Mutating a minibinder against peptidase M19

The target was a bacterial peptidase M19.

Target sequence: MDRLGMILDVTHLSDECFWQALDIHQGTVWASHSNCRALVPDPRQFDDDQIKGLIARGGVMGAALDAWMMVPGWTRGKTTPQEMGLKLEVICDHIDHVCQLAGNALHSGIGTDLDGGYGIEQTPEDLDTIADLARIPAMLGKRGYKEEDIANIMHGNYLRLLREAWAE

Starting minibinder: SMHMIILPHHNLVVVEDGDAYYIGIMSESYDDDGNEIFDVEVARVDKNGNVTVHKIRVRVDKDGNIDVDVEDDDDLEVTVDVVHQ

Co-folded model of the target and the binder:
Amino acid sequence: MDRLGMILDVTHLSDECFWQALDIHQGTVWASHSNCRALVPDPRQFDDDQIKGLIARGGVMGAALDAWMMVPGWTRGKTTPQEMGLKLEVICDHIDHVCQLAGNALHSGIGTDLDGGYGIEQTPEDLDTIADLARIPAMLGKRGYKEEDIANIMHGNYLRLLREAWAE
Amino acid sequence: SMHMIILPHHNLVVVEDGDAYYIGIMSESYDDDGNEIFDVEVARVDKNGNVTVHKIRVRVDKDGNIDVDVEDDDDLEVTVDVVHQ
Repeated sequence: MDRLGMILDVTHLSDECFWQALDIHQGTVWASHSNCRALVPDPRQFDDDQIKGLIARGGVMGAALDAWMMVPGWTRGKTTPQEMGLKLEVICDHIDHVCQLAGNALHSGIGTDLDGGYGIEQTPEDLDTIADLARIPAMLGKRGYKEEDIANIMHGNYLRLLREAWAE
Repeated sequence: SMHMIILPHHNLVVVEDGDAYYIGIMSESYDDDGNEIFDVEVARVDKNGNVTVHKIRVRVDKDGNIDVDVEDDDDLEVTVDVVHQ
């Protein structure tokens, strides 16, 4: 327990701080909840170079289910799921982008960042209970991910990094 | 049995059981005595696609002692690590 190595979470870092932190930190690194700037052009998301940098370090990027991070054009407090038609499956677009940049499924995970609450106003319109998240494996399967890849994305990649950090 | 790792500063729950897909979400609160409370929901998806949801309350006292309550399932054994980084 008390041998857990320091894990660098690059979520929320500015672009400059992201690179400085990766240069300084030599242990385990991940992003607990960040999406792809190629899909949502906002500085809060990671651009392709940042995603590749995280991949090169063996890191994992947790796809976020906060609506404004999933699709462009979302204004928090005004935009509604019904207005945009935001569906849970859109998270698979972010997962797929990371996996395409990596050439494998070892660097993407699920980072829900829901604070334990489901809300139709700030999450996909078809995400009402945790059971709805259990549909993600099938969505990934339809996109051609193999069973091992799906297990890694759903929980195995983060578990691997935790085990590595505990061994440090 | 289920091993659950809660990382509140990363807003992450990671679950290991060995034979199923897991998705965990959690919310953090404090009770009247100042104990840290995590209310966790875990969706377990077996290889046949069947979904089971477990609701788990984790209480951490000032000394770091962990008490775990699994709603409506006396037979499910859950071990919990809470990692404050």

All structures and effects on binding described here were computed, and none was tested by experiment.

The first variant was Ile25Asp/Glu41Val. Binder Ile25 had packed against target Thr112, Leu114 and Tyr118, and Glu41 against target Ile130. It scored below the starting design, which remained the incumbent. Both new side chains merely grazed the target, and a carboxylate probably suited the largely nonpolar patch around position 25 poorly.

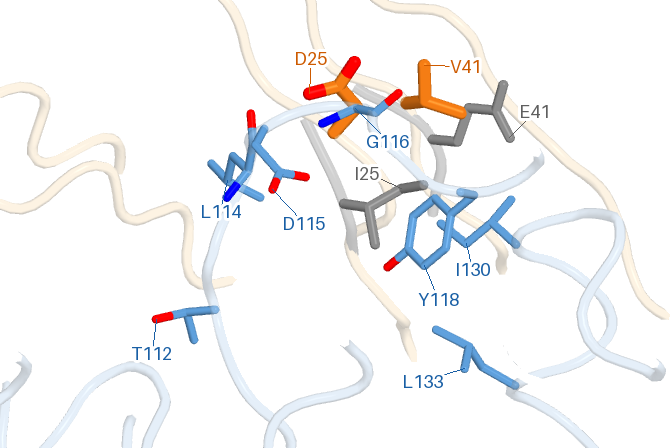
Ile25Asp/Glu41Val near target Thr112, Leu114, Tyr118 and Ile130, with old side chains gray, new ones orange and target residues blue. Each close-up shows one of several predicted models, with close polar atoms joined by dashes; the discussion ignores those that don't recur across predictions.

In Glu16Asp/Asp81Arg, the glutamate had touched target Leu159 and formed a salt bridge with Arg163, while the aspartate had brushed target Trp166. The pair was predicted to boost binding and became the incumbent. Asp16 kept its predecessor's contacts, and Arg81 lay against Trp166. Arginine pairs well with aromatic rings, which may explain the gain.

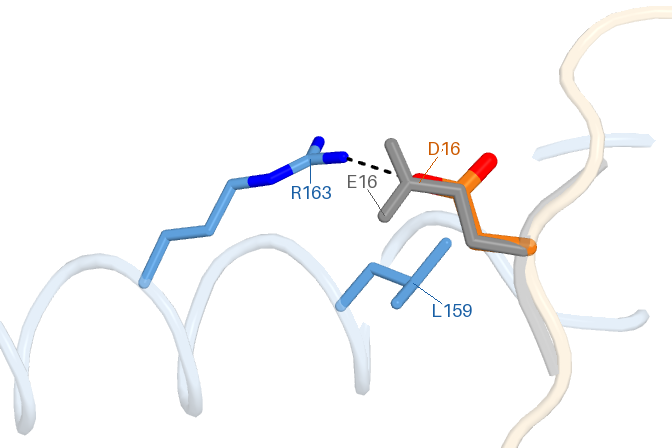
Glu16Asp with target Leu159 and Arg163.

Next came His10Ser/Gly24Ala. The histidine had hydrogen-bonded to target Asp9 and Trp30 and, through backbone, to Ser32; the glycine had skimmed target Thr112 and Ile130. This variant ranked lower. Ser10 held only the Asp9 bond and Ala24 added nothing, though either could have been responsible.

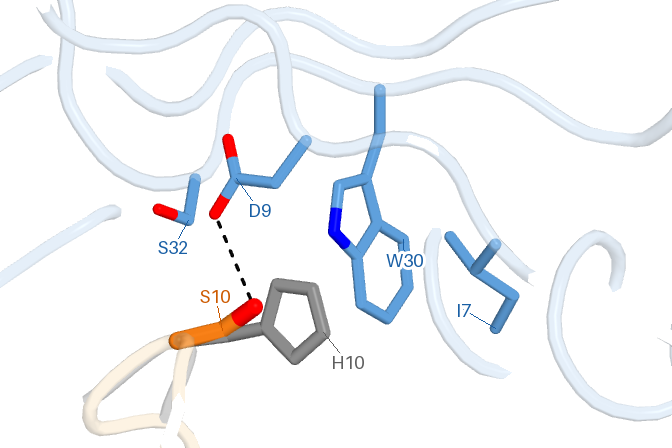
His10Ser with target Asp9, Trp30 and Ser32.

Leu12Glu/Ser27Glu replaced a leucine nestled against target Trp30, Ser32 and Tyr158 and a serine lightly touching target Asp115 and Gly116. A weaker binder was expected. Glu12 retained only Trp30, Glu27 had no steady partner, and binder His10 lost its bonds to Asp9 and Trp30. Charge in the aromatic niche at position 12 was a plausible cause.

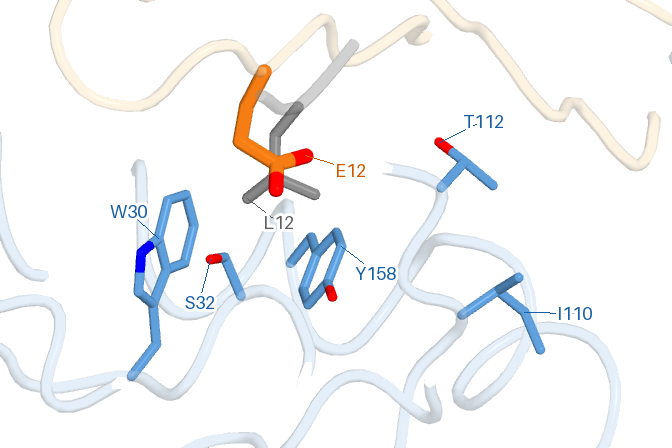
Leu12Glu with target Trp30, Ser32 and Tyr158.

His10Ser/Gly18Ser combined the same histidine replacement with a change to a loop glycine that lacked steady target contact. It scored above the incumbent and took its place. Here Ser10 preserved the bonds to target Asp9, Trp30 and Ser32, and binder Ala20 gained a backbone bond to target His155, although Ser18 itself stayed clear. Serine could evidently serve at position 10, so the difference from the earlier pairing presumably lay with Ala24 or Ser18.

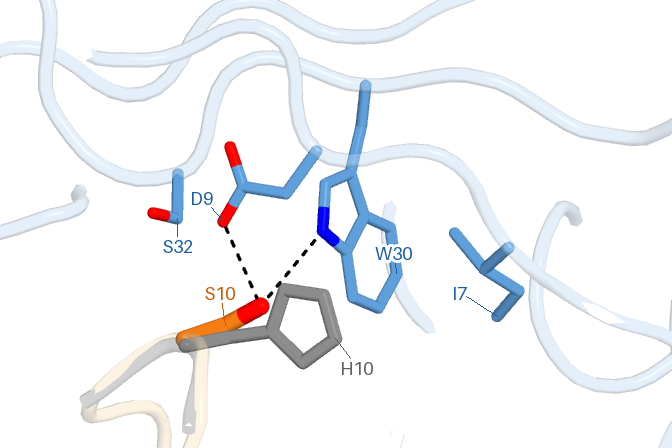
His10Ser beside target Ile7, Asp9, Trp30 and Ser32.

Before Tyr21Phe/Glu41Trp, the tyrosine rested on target Pro137, Ile150 and Ala151, and the glutamate lay on target Ile130 while hydrogen-bonding to Tyr118. The mutations were predicted to be very harmful. Phe21 kept its packing and added target Met154, but Trp41 lost the Tyr118 bond, and binder Ala20 lost its bond to target His155. Tryptophan's bulk or the missing polar groups may have been to blame.

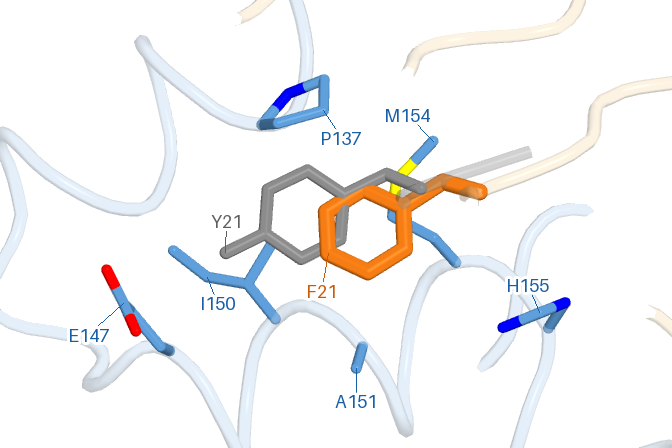
Tyr21Phe with target Pro137, Ile150, Ala151 and Met154.

Ala43Gly/Gln85Leu altered an alanine sitting on target Ile130 and the terminal glutamine, which grazed target Leu4, Met6 and Ile7. The ranking hardly moved, and the incumbent stayed. Leu85 packed against target Leu4, Ile7 and Trp30 while Gly43 nearly lost Ile130, so a gain and a loss may have cancelled.

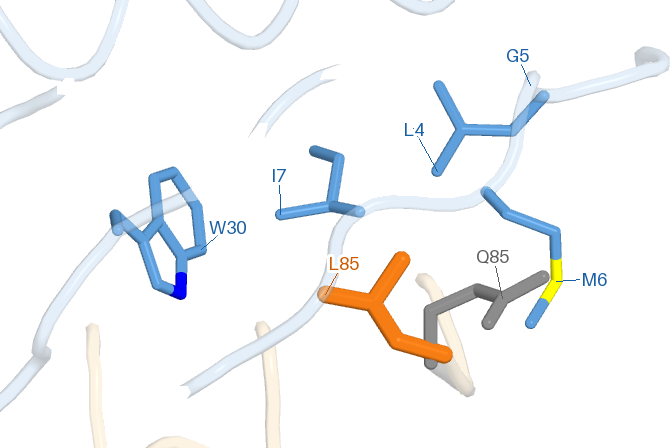
Gln85Leu with target Leu4, Ile7 and Trp30.

In Ile5Pro/Asn11Asp, the isoleucine had leaned on target Leu162 and Trp166, and the asparagine had brushed target Gly111, Asp113, Leu114 and Asp115. The variant scored far below the incumbent, and could not be placed reliably on the target. Proline may have disrupted the first strand, and Asp11 may have been repelled by the target's aspartates.

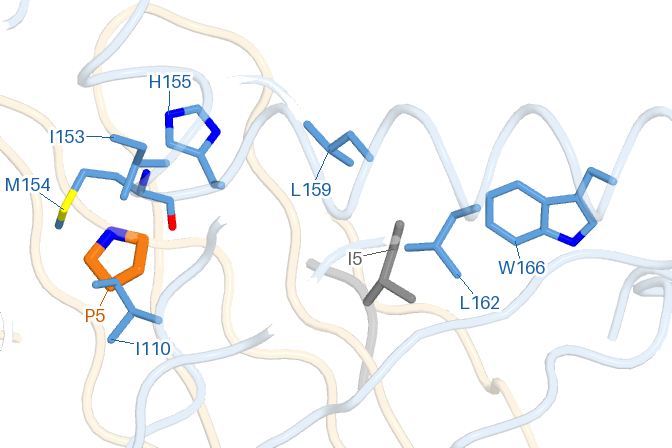
Ile5Pro, laid onto the earlier design's pose, with target Leu162 and Trp166.

Leu7Pro/Arg81Leu exchanged a leucine touching target Trp30 and Leu162 and an arginine that lay on target Trp166 and now formed a salt bridge with Asp2. Predicted binding was greatly diminished. The binding mode was again uncertain. Proline lacks the backbone NH used in strand pairing, and Leu81 could not form a salt bridge, so both were suspects.

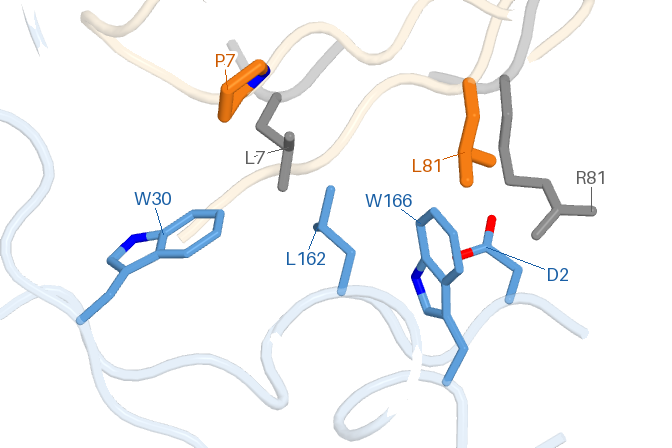
Leu7Pro/Arg81Leu with target Asp2, Trp30, Leu162 and Trp166.

With Tyr22Arg/Val53Leu, the original tyrosine had only skimmed target Met154 and His155, and the valine had contacted target Ile130. This variant ranked much lower. Arg22 remained marginal and Leu53 shifted to target Ala131. Farther away, binder Ser10 lost its bond to target Trp30, and binder Val15 its backbone bond to target His155, hinting at a disturbed sheet.

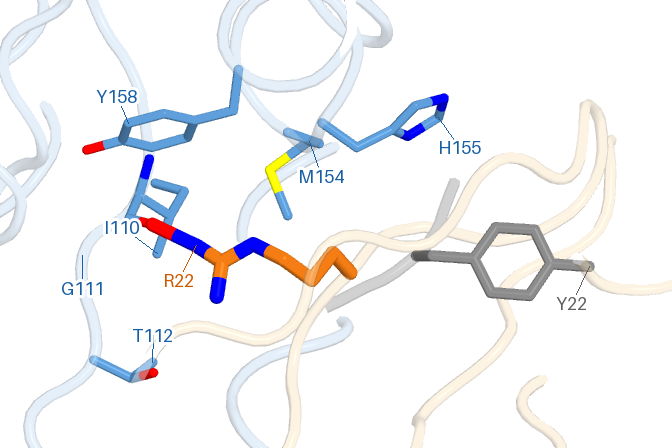
Tyr22Arg with target Met154 and His155.

Val14Phe/Asp16Ala changed a valine set against target Tyr158, Leu159 and Leu162, along with the aspartate paired with target Arg163. It was expected to be a much weaker binder. Phe14 additionally reached target Trp30, but the salt bridge vanished and binder Ser10 lost its bonds to target Asp9 and Trp30. The ring may have crowded the site, compounding the lost charge.

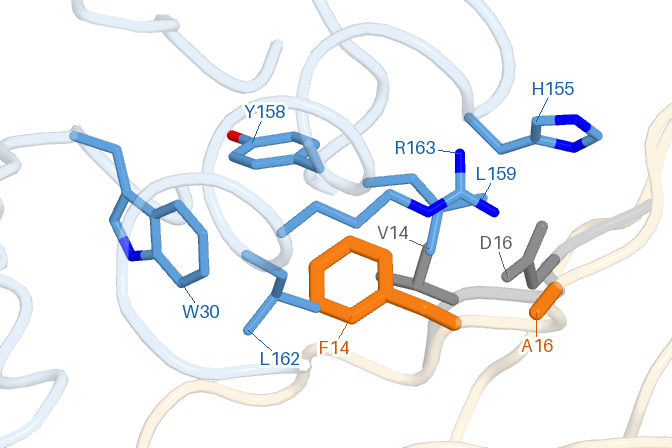
Val14Phe/Asp16Ala with target Trp30, Tyr158, Leu159, Leu162 and Arg163.

Ile6Leu/Val42Tyr involved strand residues at the margins: the isoleucine had no steady target partner, and the valine just grazed target Ile130. The pair was predicted to be helpful and was carried forward. Neither new side chain engaged the target any further, but binder Ser10, Ile23 and Ile25 gained packing with target Trp30, Thr112 and Ile130, respectively. Any benefit was probably indirect.

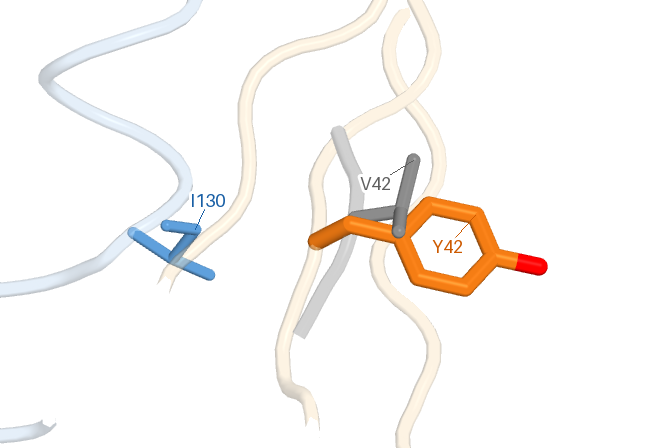
Val42Tyr with target Ile130.

In Glu28Arg/Val45Ile, the glutamate had made no lasting target contact and the valine had rested on target Ala134. The changes were predicted to be harmless, but were not adopted. Arg28 stayed free and Ile45 still met Ala134, suggesting room for the extra methyl group.

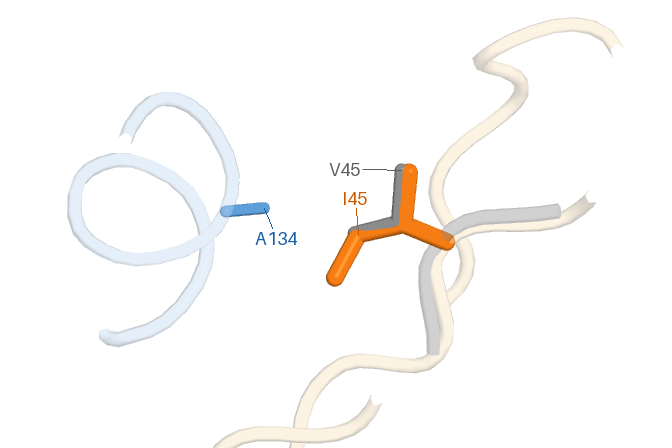
Val45Ile with target Ala134.

Tyr42Val/Val45Ile repeated that mutation over target Ala134 and reverted the tyrosine that brushed target Ile130. It scored below the incumbent. Both positions kept their contacts, while binder Ser10 lost its packing on target Trp30. Since Ile45 had just been tolerated, Tyr42 seemed to matter, though its own contacts did not show why.

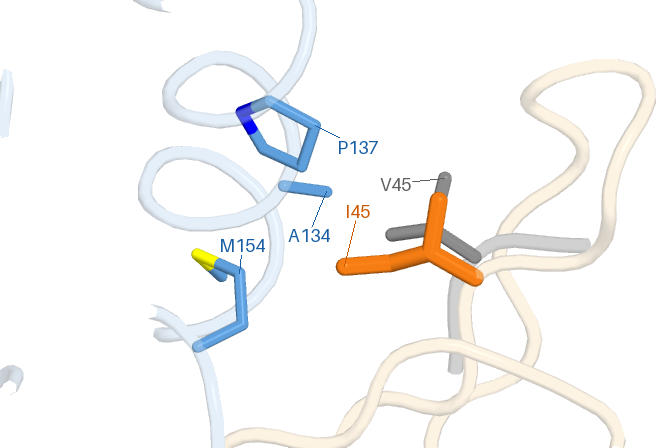
Val45Ile with target Ala134, Pro137 and Met154.

Ser10Val/Asp16Met replaced the serine bonded to target Asp9, Trp30 and Ser32 and the aspartate bridging to target Arg163. The variant ranked far lower. Val10 merely packed against Ser32, and Met16 against target Leu159. Nonpolar side chains could not reproduce the polar interactions, the likely reason for the drop.

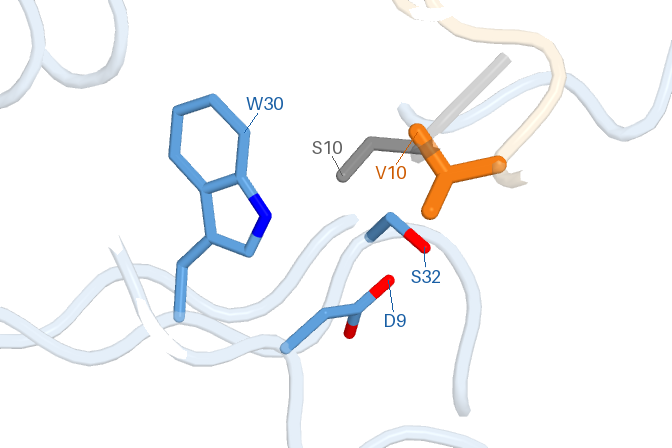
Ser10Val with target Asp9, Trp30 and Ser32.

For Leu12Met/Val60Leu, the leucine had fitted against target Trp30, Ser32, Gly111 and Tyr158, whereas the valine had no steady target contact. These mutations were predicted to diminish binding. Met12 lost Gly111 and Leu60 stayed off the target. Leucine's branched shape may have fitted better, although an effect of Leu60 on the fold could not be excluded.

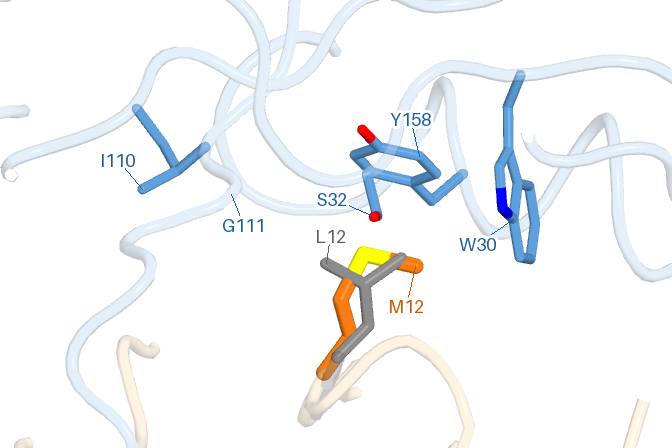
Leu12Met with target Trp30, Ser32, Gly111 and Tyr158.

Asp16Glu/Tyr21Pro altered the partner of target Arg163 and the ring covering target Pro137, Ile150, Ala151 and Met154. It ranked lower. Pro21 gave up Ile150 and Ala151, and Glu16 ceded the salt bridge to binder Asp17. Glutamate had made that bridge in the starting design, so a proline distorting its strand was the likelier cause.

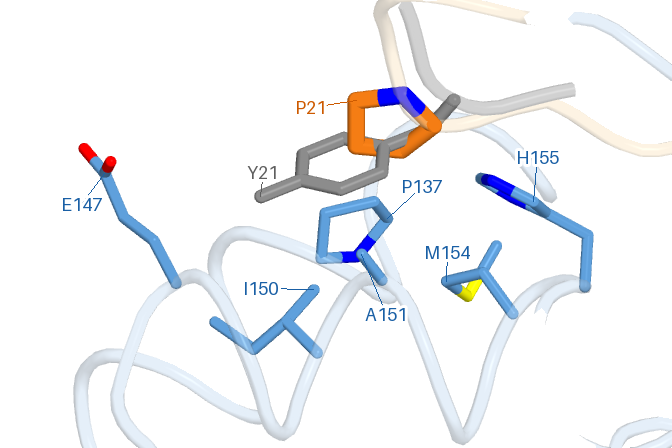
Tyr21Pro with target Pro137, Ile150, Ala151 and Met154.

The best design overall carried Ile6Leu/His10Ser/Glu16Asp/Gly18Ser/Val42Tyr/Asp81Arg. It scored far above the start, and its interface was modeled with confidence.

Final minibinder: SMHMILLPHSNLVVVDDSDAYYIGIMSESYDDDGNEIFDVEYARVDKNGNVTVHKIRVRVDKDGNIDVDVEDDDDLEVTVRVVHQ

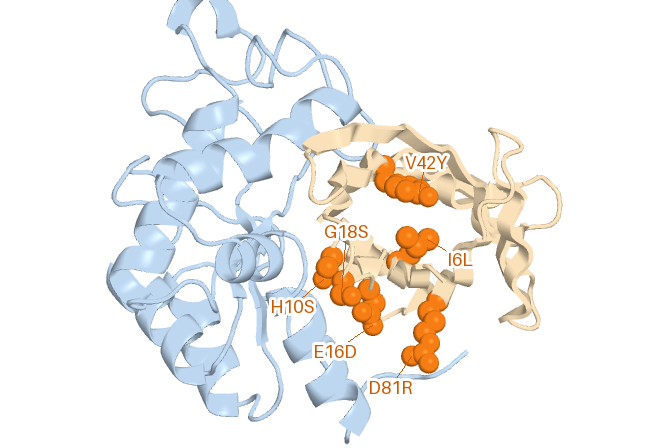
The final complex, with the target pale blue, the binder pale orange and side chains differing from the start as orange spheres.

Because mutations came in pairs, individual preferences remained inferences. The predictions favored hydrophobic strand residues: binder Ile5, Leu7, Leu12 and Val14 along target Trp30, Tyr158, Leu159, Leu162 and Trp166; Tyr21 over target Pro137, Ile150, Ala151 and Met154; and Ile23 and Ile25 across target Ile110, Leu133, Leu114 and Tyr118. Small nonpolar residues at binder positions 43, 45, 51 and 53 covered target Ile130, Ala131 and Ala134.

Around that core, they favored a hydrogen-bonding residue at binder position 10 for target Asp9 and Trp30, an acid at 16 for target Arg163, and arginine at 81 against target Trp166, with tyrosine at 42 apparently helping indirectly. They argued against prolines in the contacting strands, acids at 12 or 25, large aromatics at 14 or 41, and trading the polar groups at 10 and 16 for nonpolar ones.